# Mutating a minibinder against cytidine deaminase

Target, a cytidine deaminase from Actinomycetes (possibly one domain of it): MPDVDWNMLRGNATQAAAGAYVPYSRFAVGAAALVDDGRVVTGCNVENVSYGLTLCAECAVVCALHSTGGGRLLALACVDGHGSVLMPCGRCRQVLLEHGGSELLIDHPVRPRRLGDLLPDAFGLDDLPRERR

Starting binder, 94 residues: GEMEKVYRLARLFYNEDVENEEMKENYNDSIDDIEKDSKSLEEALFRVVILMQIFMSKGLMDKEQAEKILEELEKEGISAEKARKMMRRGFGIF

Here is the predicted structure of the unmutated complex.
Amino acid sequence: MPDVDWNMLRGNATQAAAGAYVPYSRFAVGAAALVDDGRVVTGCNVENVSYGLTLCAECAVVCALHSTGGGRLLALACVDGHGSVLMPCGRCRQVLLEHGGSELLIDHPVRPRRLGDLLPDAFGLDDLPRERR
Amino acid sequence: GEMEKVYRLARLFYNEDVENEEMKENYNDSIDDIEKDSKSLEEALFRVVILMQIFMSKGLMDKEQAEKILEELEKEGISAEKARKMMRRGFGIF
Repeated sequence: MPDVDWNMLRGNATQAAAGAYVPYSRFAVGAAALVDDGRVVTGCNVENVSYGLTLCAECAVVCALHSTGGGRLLALACVDGHGSVLMPCGRCRQVLLEHGGSELLIDHPVRPRRLGDLLPDAFGLDDLPRERR
Repeated sequence: GEMEKVYRLARLFYNEDVENEEMKENYNDSIDDIEKDSKSLEEALFRVVILMQIFMSKGLMDKEQAEKILEELEKEGISAEKARKMMRRGFGIF
């Protein structure tokens, strides 16, 4: 199990939440993740008047991962605007699975969780043909 | 008025069923912010529903709690038709 500085990730996530665009709910969410090359990437939620088009903080982290060089996520913390730990929603868990795998560590109020334990039957890359068309 | 009923019922039925004091405070803070600058009943209801959807997506509110709030609004004469339409059509929330 990697030694993850969860306090650092929570702090970065809380700082990212301050940039959230949440004019409707007023409920800010921030996320921060450790990348396999040592980077920390962050994101915040961005609401849309059509809520189905709202962008979650975890998806913003995945965007930041690739726009700053790619790689794999090792650990992720998600918090509200007060720094309270949140779990990713089901859609975000599926997005995160593709970019960190089942071993990605997700922050939790009690103890970190493996993403794979949060998605026991999720569709993943192993469910596609090897040469993927 | 009607807007005050929206905020009162949204607070009441979330707070009664939730034991996590930190999340109750955070939910209520968001309701307070919505209350401060909403200009119409339609806007207030829309914004409260958006808050409810994010809470549902994070596992902080279940479908039964959300429906209870909408039912209580209807008992008070506030139509929840648009709210239910939003919830049926929302991504990843229900």

The site is mostly loops, including target Pro23 to Phe27 and the stretch around His82, Ser84 and Leu86, with Tyr51 and Glu58 contributed by helices. Binder helix 2 makes many of the polar contacts, helix 3 lies against the rings of target Tyr24, Phe27 and Tyr51, and helix 5 touches target Gly52. All structures and binding outcomes here are computed predictions, not measurements.

## Design 1: R47F

R47F seems to hurt predicted binding badly. Binder Arg47 rests against target Tyr24 and hydrogen-bonds to the backbone of Pro23 and Tyr24, despite the like charge of target Arg26 nearby. Phenylalanine cannot donate these bonds, which may explain why the variant has no reliable placement. Arg47 stays.

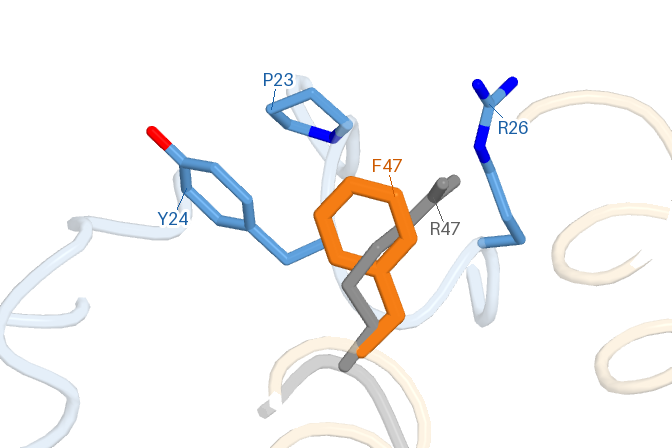
R47F near target Pro23, Tyr24 and Arg26, with the old side chain in gray, the new one in orange and target residues in blue. Throughout, dashed lines are the polar contacts of just the one model drawn; some don't hold up in repeat predictions, and the text doesn't count them.

## Design 2: I34S

Binding under I34S is predicted to be severely impaired. Binder Ile34 in helix 2 sits against target Ser25, and a small, polar serine probably leaves that spot underfilled. The modelled complex is too uncertain to show new contacts, and the mutation is dropped.

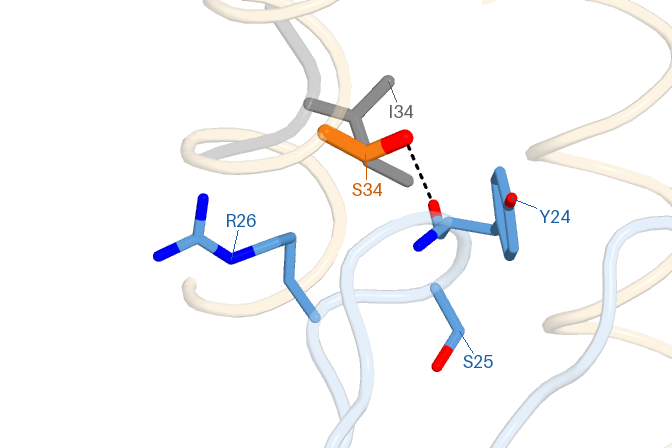
I34S beside target Tyr24, Ser25 and Arg26.

## Design 3: E22P

In the E22P variant, the computed association is weaker than in the starting design. Binder Glu22 touches and hydrogen-bonds to target Ser84, which proline only grazes. Binder Arg47 also loses its bond to the target Tyr24 backbone. Besides removing a polar group, proline may disturb helix 2, and it is not kept.

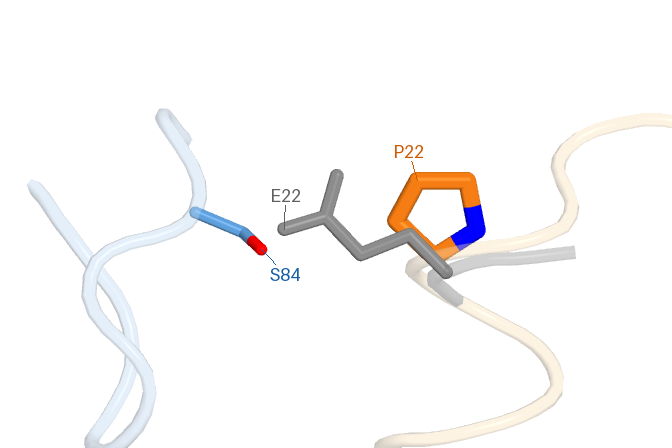
E22P next to target Ser84.

## Design 4: L51F and K58R

Carrying L51F and K58R, the binder is expected to attach less firmly. Binder Leu51 contacts target Ser25 and Phe27, whereas phenylalanine reaches only Phe27. Binder Arg58 keeps the lysine's salt bridge to target Glu58 and adds a hydrogen bond to the target Met87 backbone. Elsewhere, binder Ile34 gains contact with target Arg26, and binder Glu22 stops packing against target Ser84. A poorly fitting ring is a plausible cause, but neither mutation is isolated, and the pair is dropped.

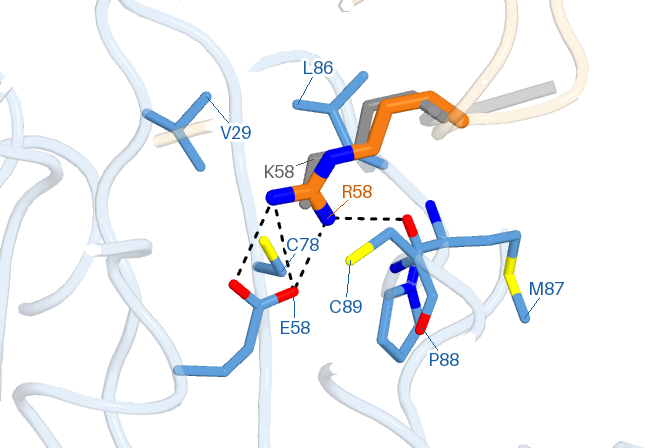
K58R among target residues including Glu58, Leu86, Met87 and Cys89.

## Design 5: R47K and L51F

R47K with L51F appears to do great harm to predicted binding. No dependable pose shows what becomes of the old contacts along target Pro23 to Phe27. Lysine keeps the charge of binder Arg47 but lacks its branched hydrogen-bonding group, and phenylalanine is bulkier than binder Leu51. Either could be responsible, and neither is kept.

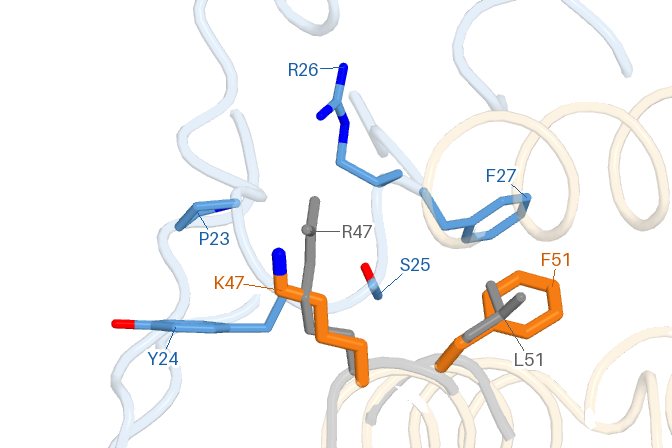
R47K and L51F along target Pro23 to Phe27.

## Design 6: D33N and L51Y

Under D33N and L51Y, modelled binding is greatly impaired. Binder Asp33 lies against target Arg26, so asparagine may give up a useful charge attraction. Tyrosine may crowd the space that binder Leu51 fills beside target Ser25 and Phe27. The variant cannot be placed well enough to check either idea, and the starting design stands.

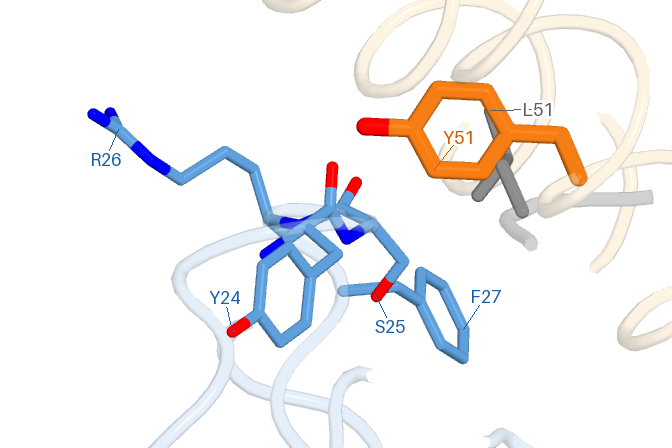
L51Y, laid onto the earlier design's pose, with target Tyr24 to Phe27.

## Design 7: I34Q and I54Y

In the variant with I34Q and I54Y, the predicted interaction is far weaker than in the starting design. Binder Ile34 normally meets target Ser25, and binder Ile54 meets target Phe27 and Tyr51. Added polarity or bulk may spoil this packing, although the new geometry is uncertain. Both isoleucines stay.

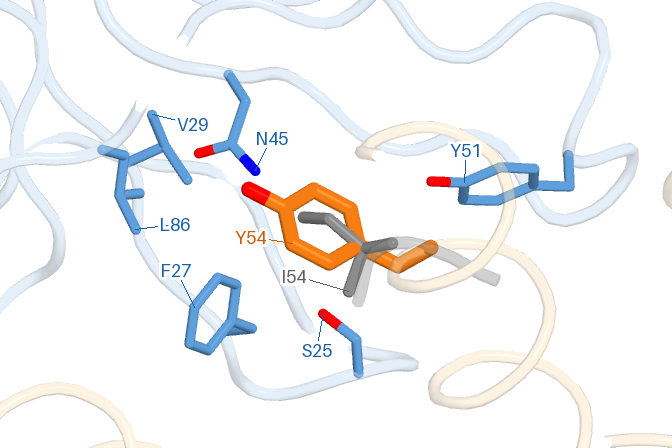
I54Y among target residues including Phe27, Asn45 and Tyr51.

## Design 8: Q53M

With Q53M, the binder is predicted to attach more firmly. Both glutamine and methionine at this helix 3 position lie against target Tyr51, so the partner is unchanged. A flexible, nonpolar thioether probably suits the aromatic ring better than an amide, which is costly to remove from water. Q53M is carried forward in the best design so far.

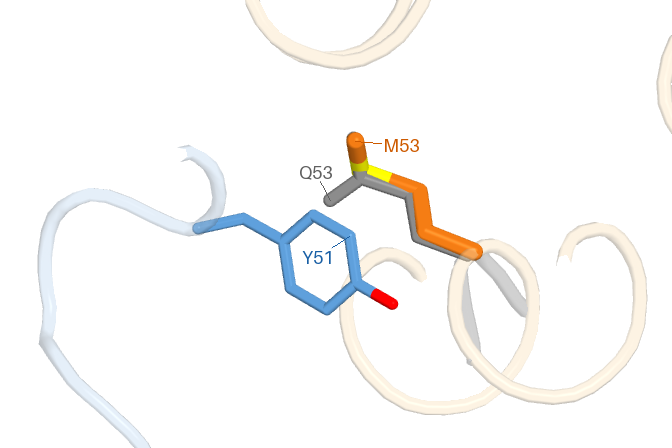
Q53M beside target Tyr51.

## Design 9: F46K and I54W

Together, F46K and I54W seem to hurt computed binding. Binder Phe46 covers target Tyr24 and Val49, but lysine retains only Val49. Binder Trp54 reaches beyond target Phe27 and Tyr51 to Asn45, Glu47, Thr54 and Cys56, hydrogen-bonding to Glu47. Meanwhile, target Ser84 loses packing from binder Glu22 and a hydrogen bond from binder Asn26. The tryptophan's wider reach apparently does not offset the losses, and both mutations are dropped.

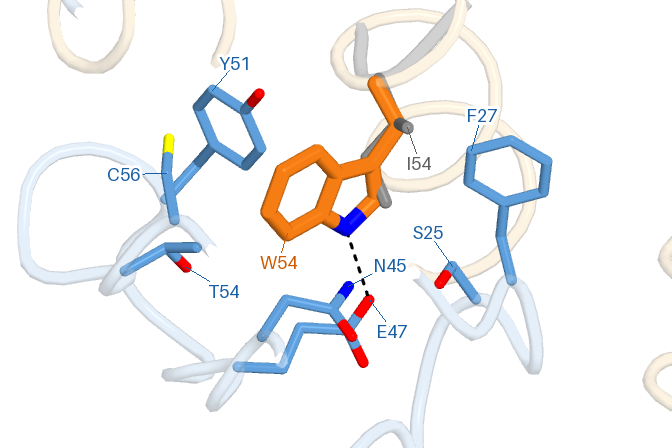
I54W among target residues including Phe27, Asn45, Glu47 and Tyr51.

## Design 10: I34N

Predicted binding under I34N is sharply impaired. Asparagine is close to isoleucine in size, yet it leaves the binder without a credible pose. Serine, glutamine (in a pair) and asparagine all fare badly here, suggesting that the contact with target Ser25 needs a nonpolar side chain. Binder Ile34 stays.

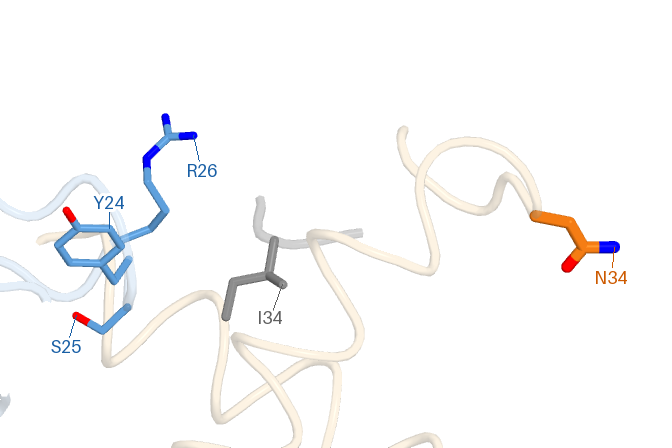
I34N, laid onto the earlier design's pose, with target Tyr24, Ser25 and Arg26.

## Design 11: E22Y and K58Y

In the variant with E22Y and K58Y, modelled binding is much weaker than in the best design so far. Binder Tyr22 hardly reaches target Ser84, the glutamate's hydrogen-bond partner. Binder Tyr58 contacts target Val29, Pro88 and Cys89, but trades the salt bridge with target Glu58 for a hydrogen bond. Binder Asn26 gains contact with target Phe27 and loses its bond to Ser84. The lost polar interactions may outweigh the new packing, and neither tyrosine is kept.

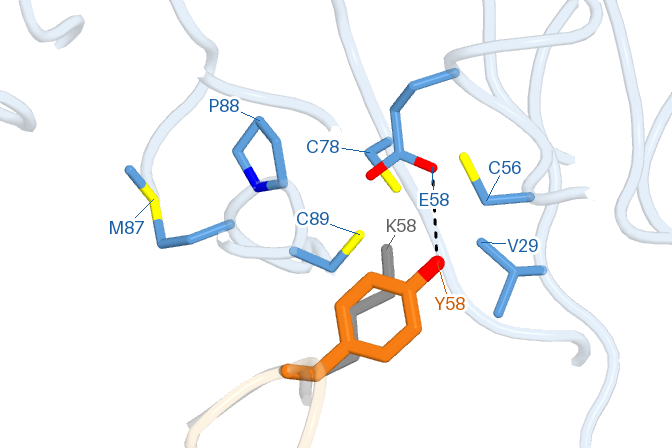
K58Y among target residues including Val29, Glu58, Pro88 and Cys89.

## Design 12: K58R and G90E

Carrying K58R and G90E, the binder is expected to hold the target more firmly. Binder Arg58 preserves the salt bridge to target Glu58 and adds contact with Leu86 and a hydrogen bond to the Met87 backbone. Where binder Gly90 has no consistent partner, glutamate lies against target Tyr51 and bonds to the Gly52 backbone.

The backbone of binder Met53 also gains a hydrogen bond to target Tyr51. Binder Arg47 loses its bonds to the target backbone, but also its closeness to the positive target Arg26. Both mutations are carried forward, with the credit unresolved. Since K58R also appears in design 4, L51F looks the likelier problem there.

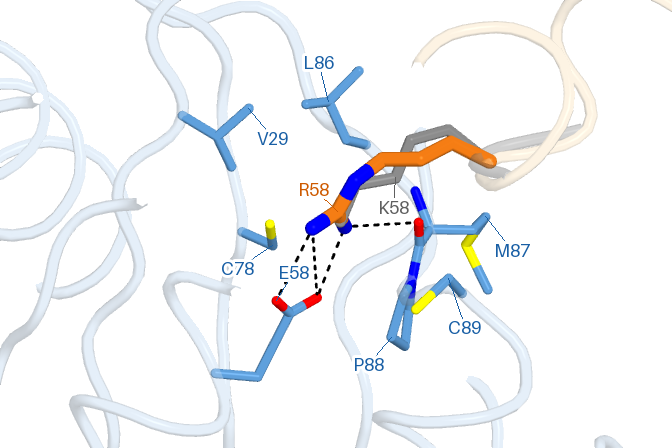
K58R with nearby target residues including Glu58, Leu86 and Met87.

## Design 13: E90H

E90H seems to matter little for predicted binding. Histidine keeps the contact with target Tyr51 but not the hydrogen bond to Gly52. Binder Met53 loses its backbone bond to target Tyr51, while binder Arg47 recovers its bonds to target Pro23 and Tyr24 and again nears Arg26. These changes may cancel, or covering Tyr51 may be what counts. Binder Glu90 stays.

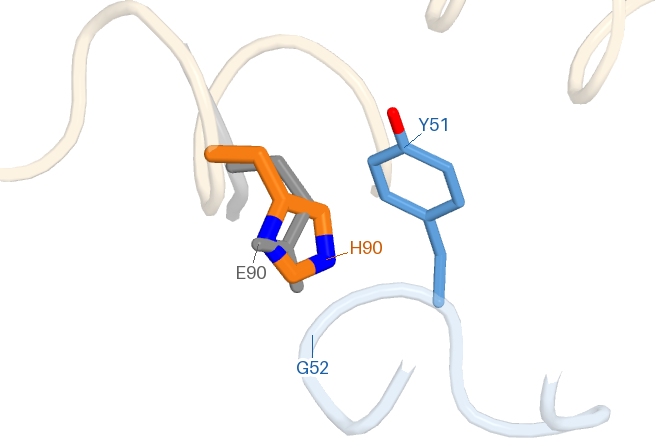
E90H beside target Tyr51 and Gly52.

## Design 14: S30I

Under S30I, computed binding is heavily impaired. Binder Ser30 hydrogen-bonds to the backbone of target Arg26, whereas isoleucine only presses against Arg26 and Phe27. Binder Arg47 regains a bond to target Pro23, but helix 2 loses packing from Glu22 to target Ser84 and from Met23 to target Leu86, along with a hydrogen bond from Asp29 to target His82. The larger side chain may push the helix out of position. Ser30 stays.

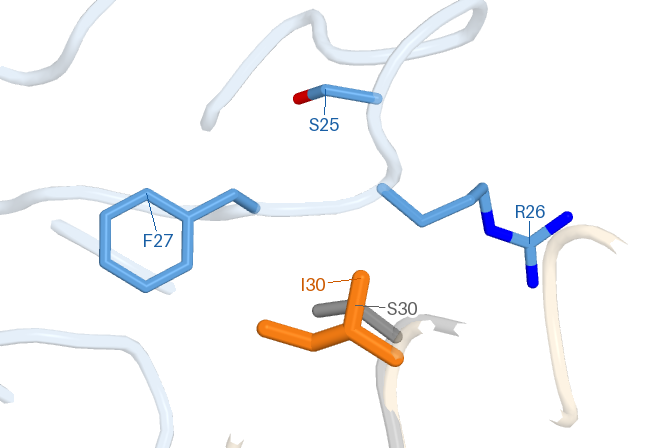
S30I beside target Ser25, Arg26 and Phe27.

## Design 15: N26S and I54M

In the variant with N26S and I54M, the predicted interaction is stronger than in the best design so far. Binder Ser26 keeps the hydrogen bond to target Asp80 but gives up the asparagine's contacts with His82 and Ser84. Binder Met54 spans target Phe27 and Tyr51, where isoleucine by this stage touches only Phe27.

Binder Arg58 gains contact with target Cys89, and binder Phe91 with target Tyr51. Binder Glu22 loses its hydrogen bond to target Ser84, and binder Asp29 its packing against target His82. Better coverage of Tyr51 may explain the gain, though the two mutations are not tested separately. Both are carried forward.

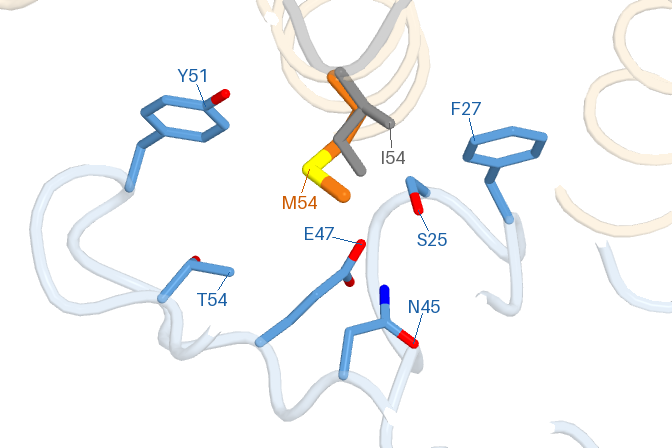
I54M among target residues including Phe27 and Tyr51.

## Design 16: M23Y and R47F

With M23Y and R47F, the binder is predicted to attach less firmly. Binder Tyr23 exchanges the methionine's packing against target Leu86 for a hydrogen bond to the Val85 backbone. Binder Phe47 touches target Tyr24 as arginine does. Binder Asp37 gains packing against target Arg26, and binder Arg58 loses target Cys89. The setback is milder than in design 1, perhaps because Arg47 no longer bonds to the target backbone. Neither mutation is kept.

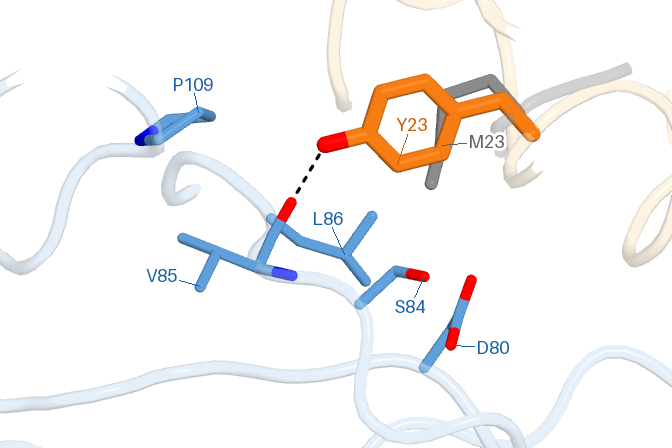
M23Y among target residues including Ser84, Val85 and Leu86.

## Design 17: F46L and E90G

F46L with E90G appears to hurt modelled binding. Binder Leu46 keeps target Val49 but loses Tyr24, and binder Gly90 scarcely meets the glutamate's partners, target Tyr51 and Gly52. Binder Ile50 also loses target Ser25 and Tyr51, and binder Phe91 loses Tyr51. Reduced coverage of the target's tyrosines is a likely cause, and both mutations are dropped.

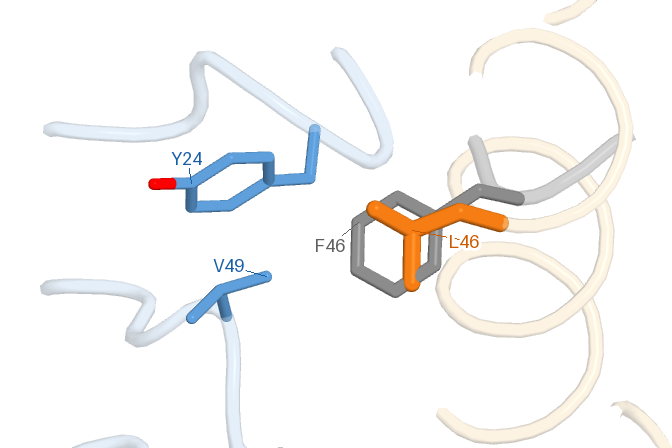
F46L beside target Tyr24 and Val49.

## The final design

The best design overall is design 15, which carries N26S, Q53M, I54M, K58R and G90E. It is predicted to bind far better than the start, with a confidently modelled interface.

Final sequence: GEMEKVYRLARLFYNEDVENEEMKESYNDSIDDIEKDSKSLEEALFRVVILMMMFMSRGLMDKEQAEKILEELEKEGISAEKARKMMRREFGIF

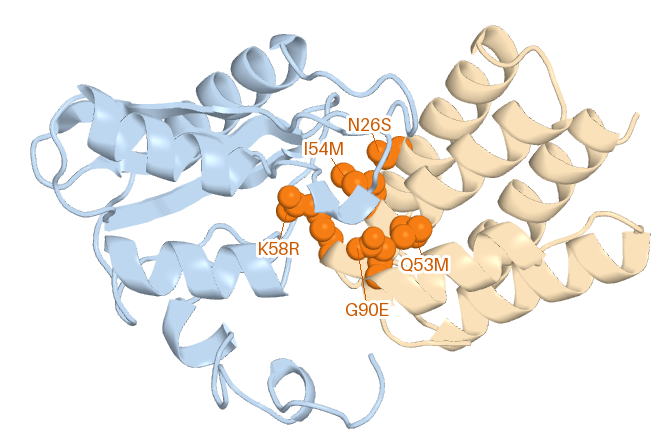
The whole final complex, with the target in pale blue, the binder in pale orange and side chains that differ from the start as orange spheres.

## What this target wants from a binder

The predictions favor a nonpolar helix 3 face against target Tyr24, Phe27 and Tyr51, built from binder Phe46, Ile50, Leu51, Met53, Met54 and Phe55. Methionine at 53 is the only gain traced to a single mutation. Binder Ile34 extends this surface to target Ser25, while binder Phe91 and either glutamate or histidine at 90 help cover target Tyr51.

Around that face, they favor well-placed polar groups. Binder Arg58 pairs with target Glu58 and the Met87 backbone, and binder Asp37 with target Arg26. Small serines at binder 26 and 30 bond to target Asp80 and the Arg26 backbone, respectively. Binder Glu22, Met23 and Arg47 are best left beside target Ser84, Leu86 and Tyr24.

The predictions disfavor polar residues at binder 34, isoleucine at 30, proline at 22 and phenylalanine at 47. On the less certain evidence of paired mutations, they also disfavor aromatic rings at binder 22, 23, 51, 54 and 58, and removing the ring at 46. At this site, extra contacts from a bulky side chain tend not to help when established ones are lost.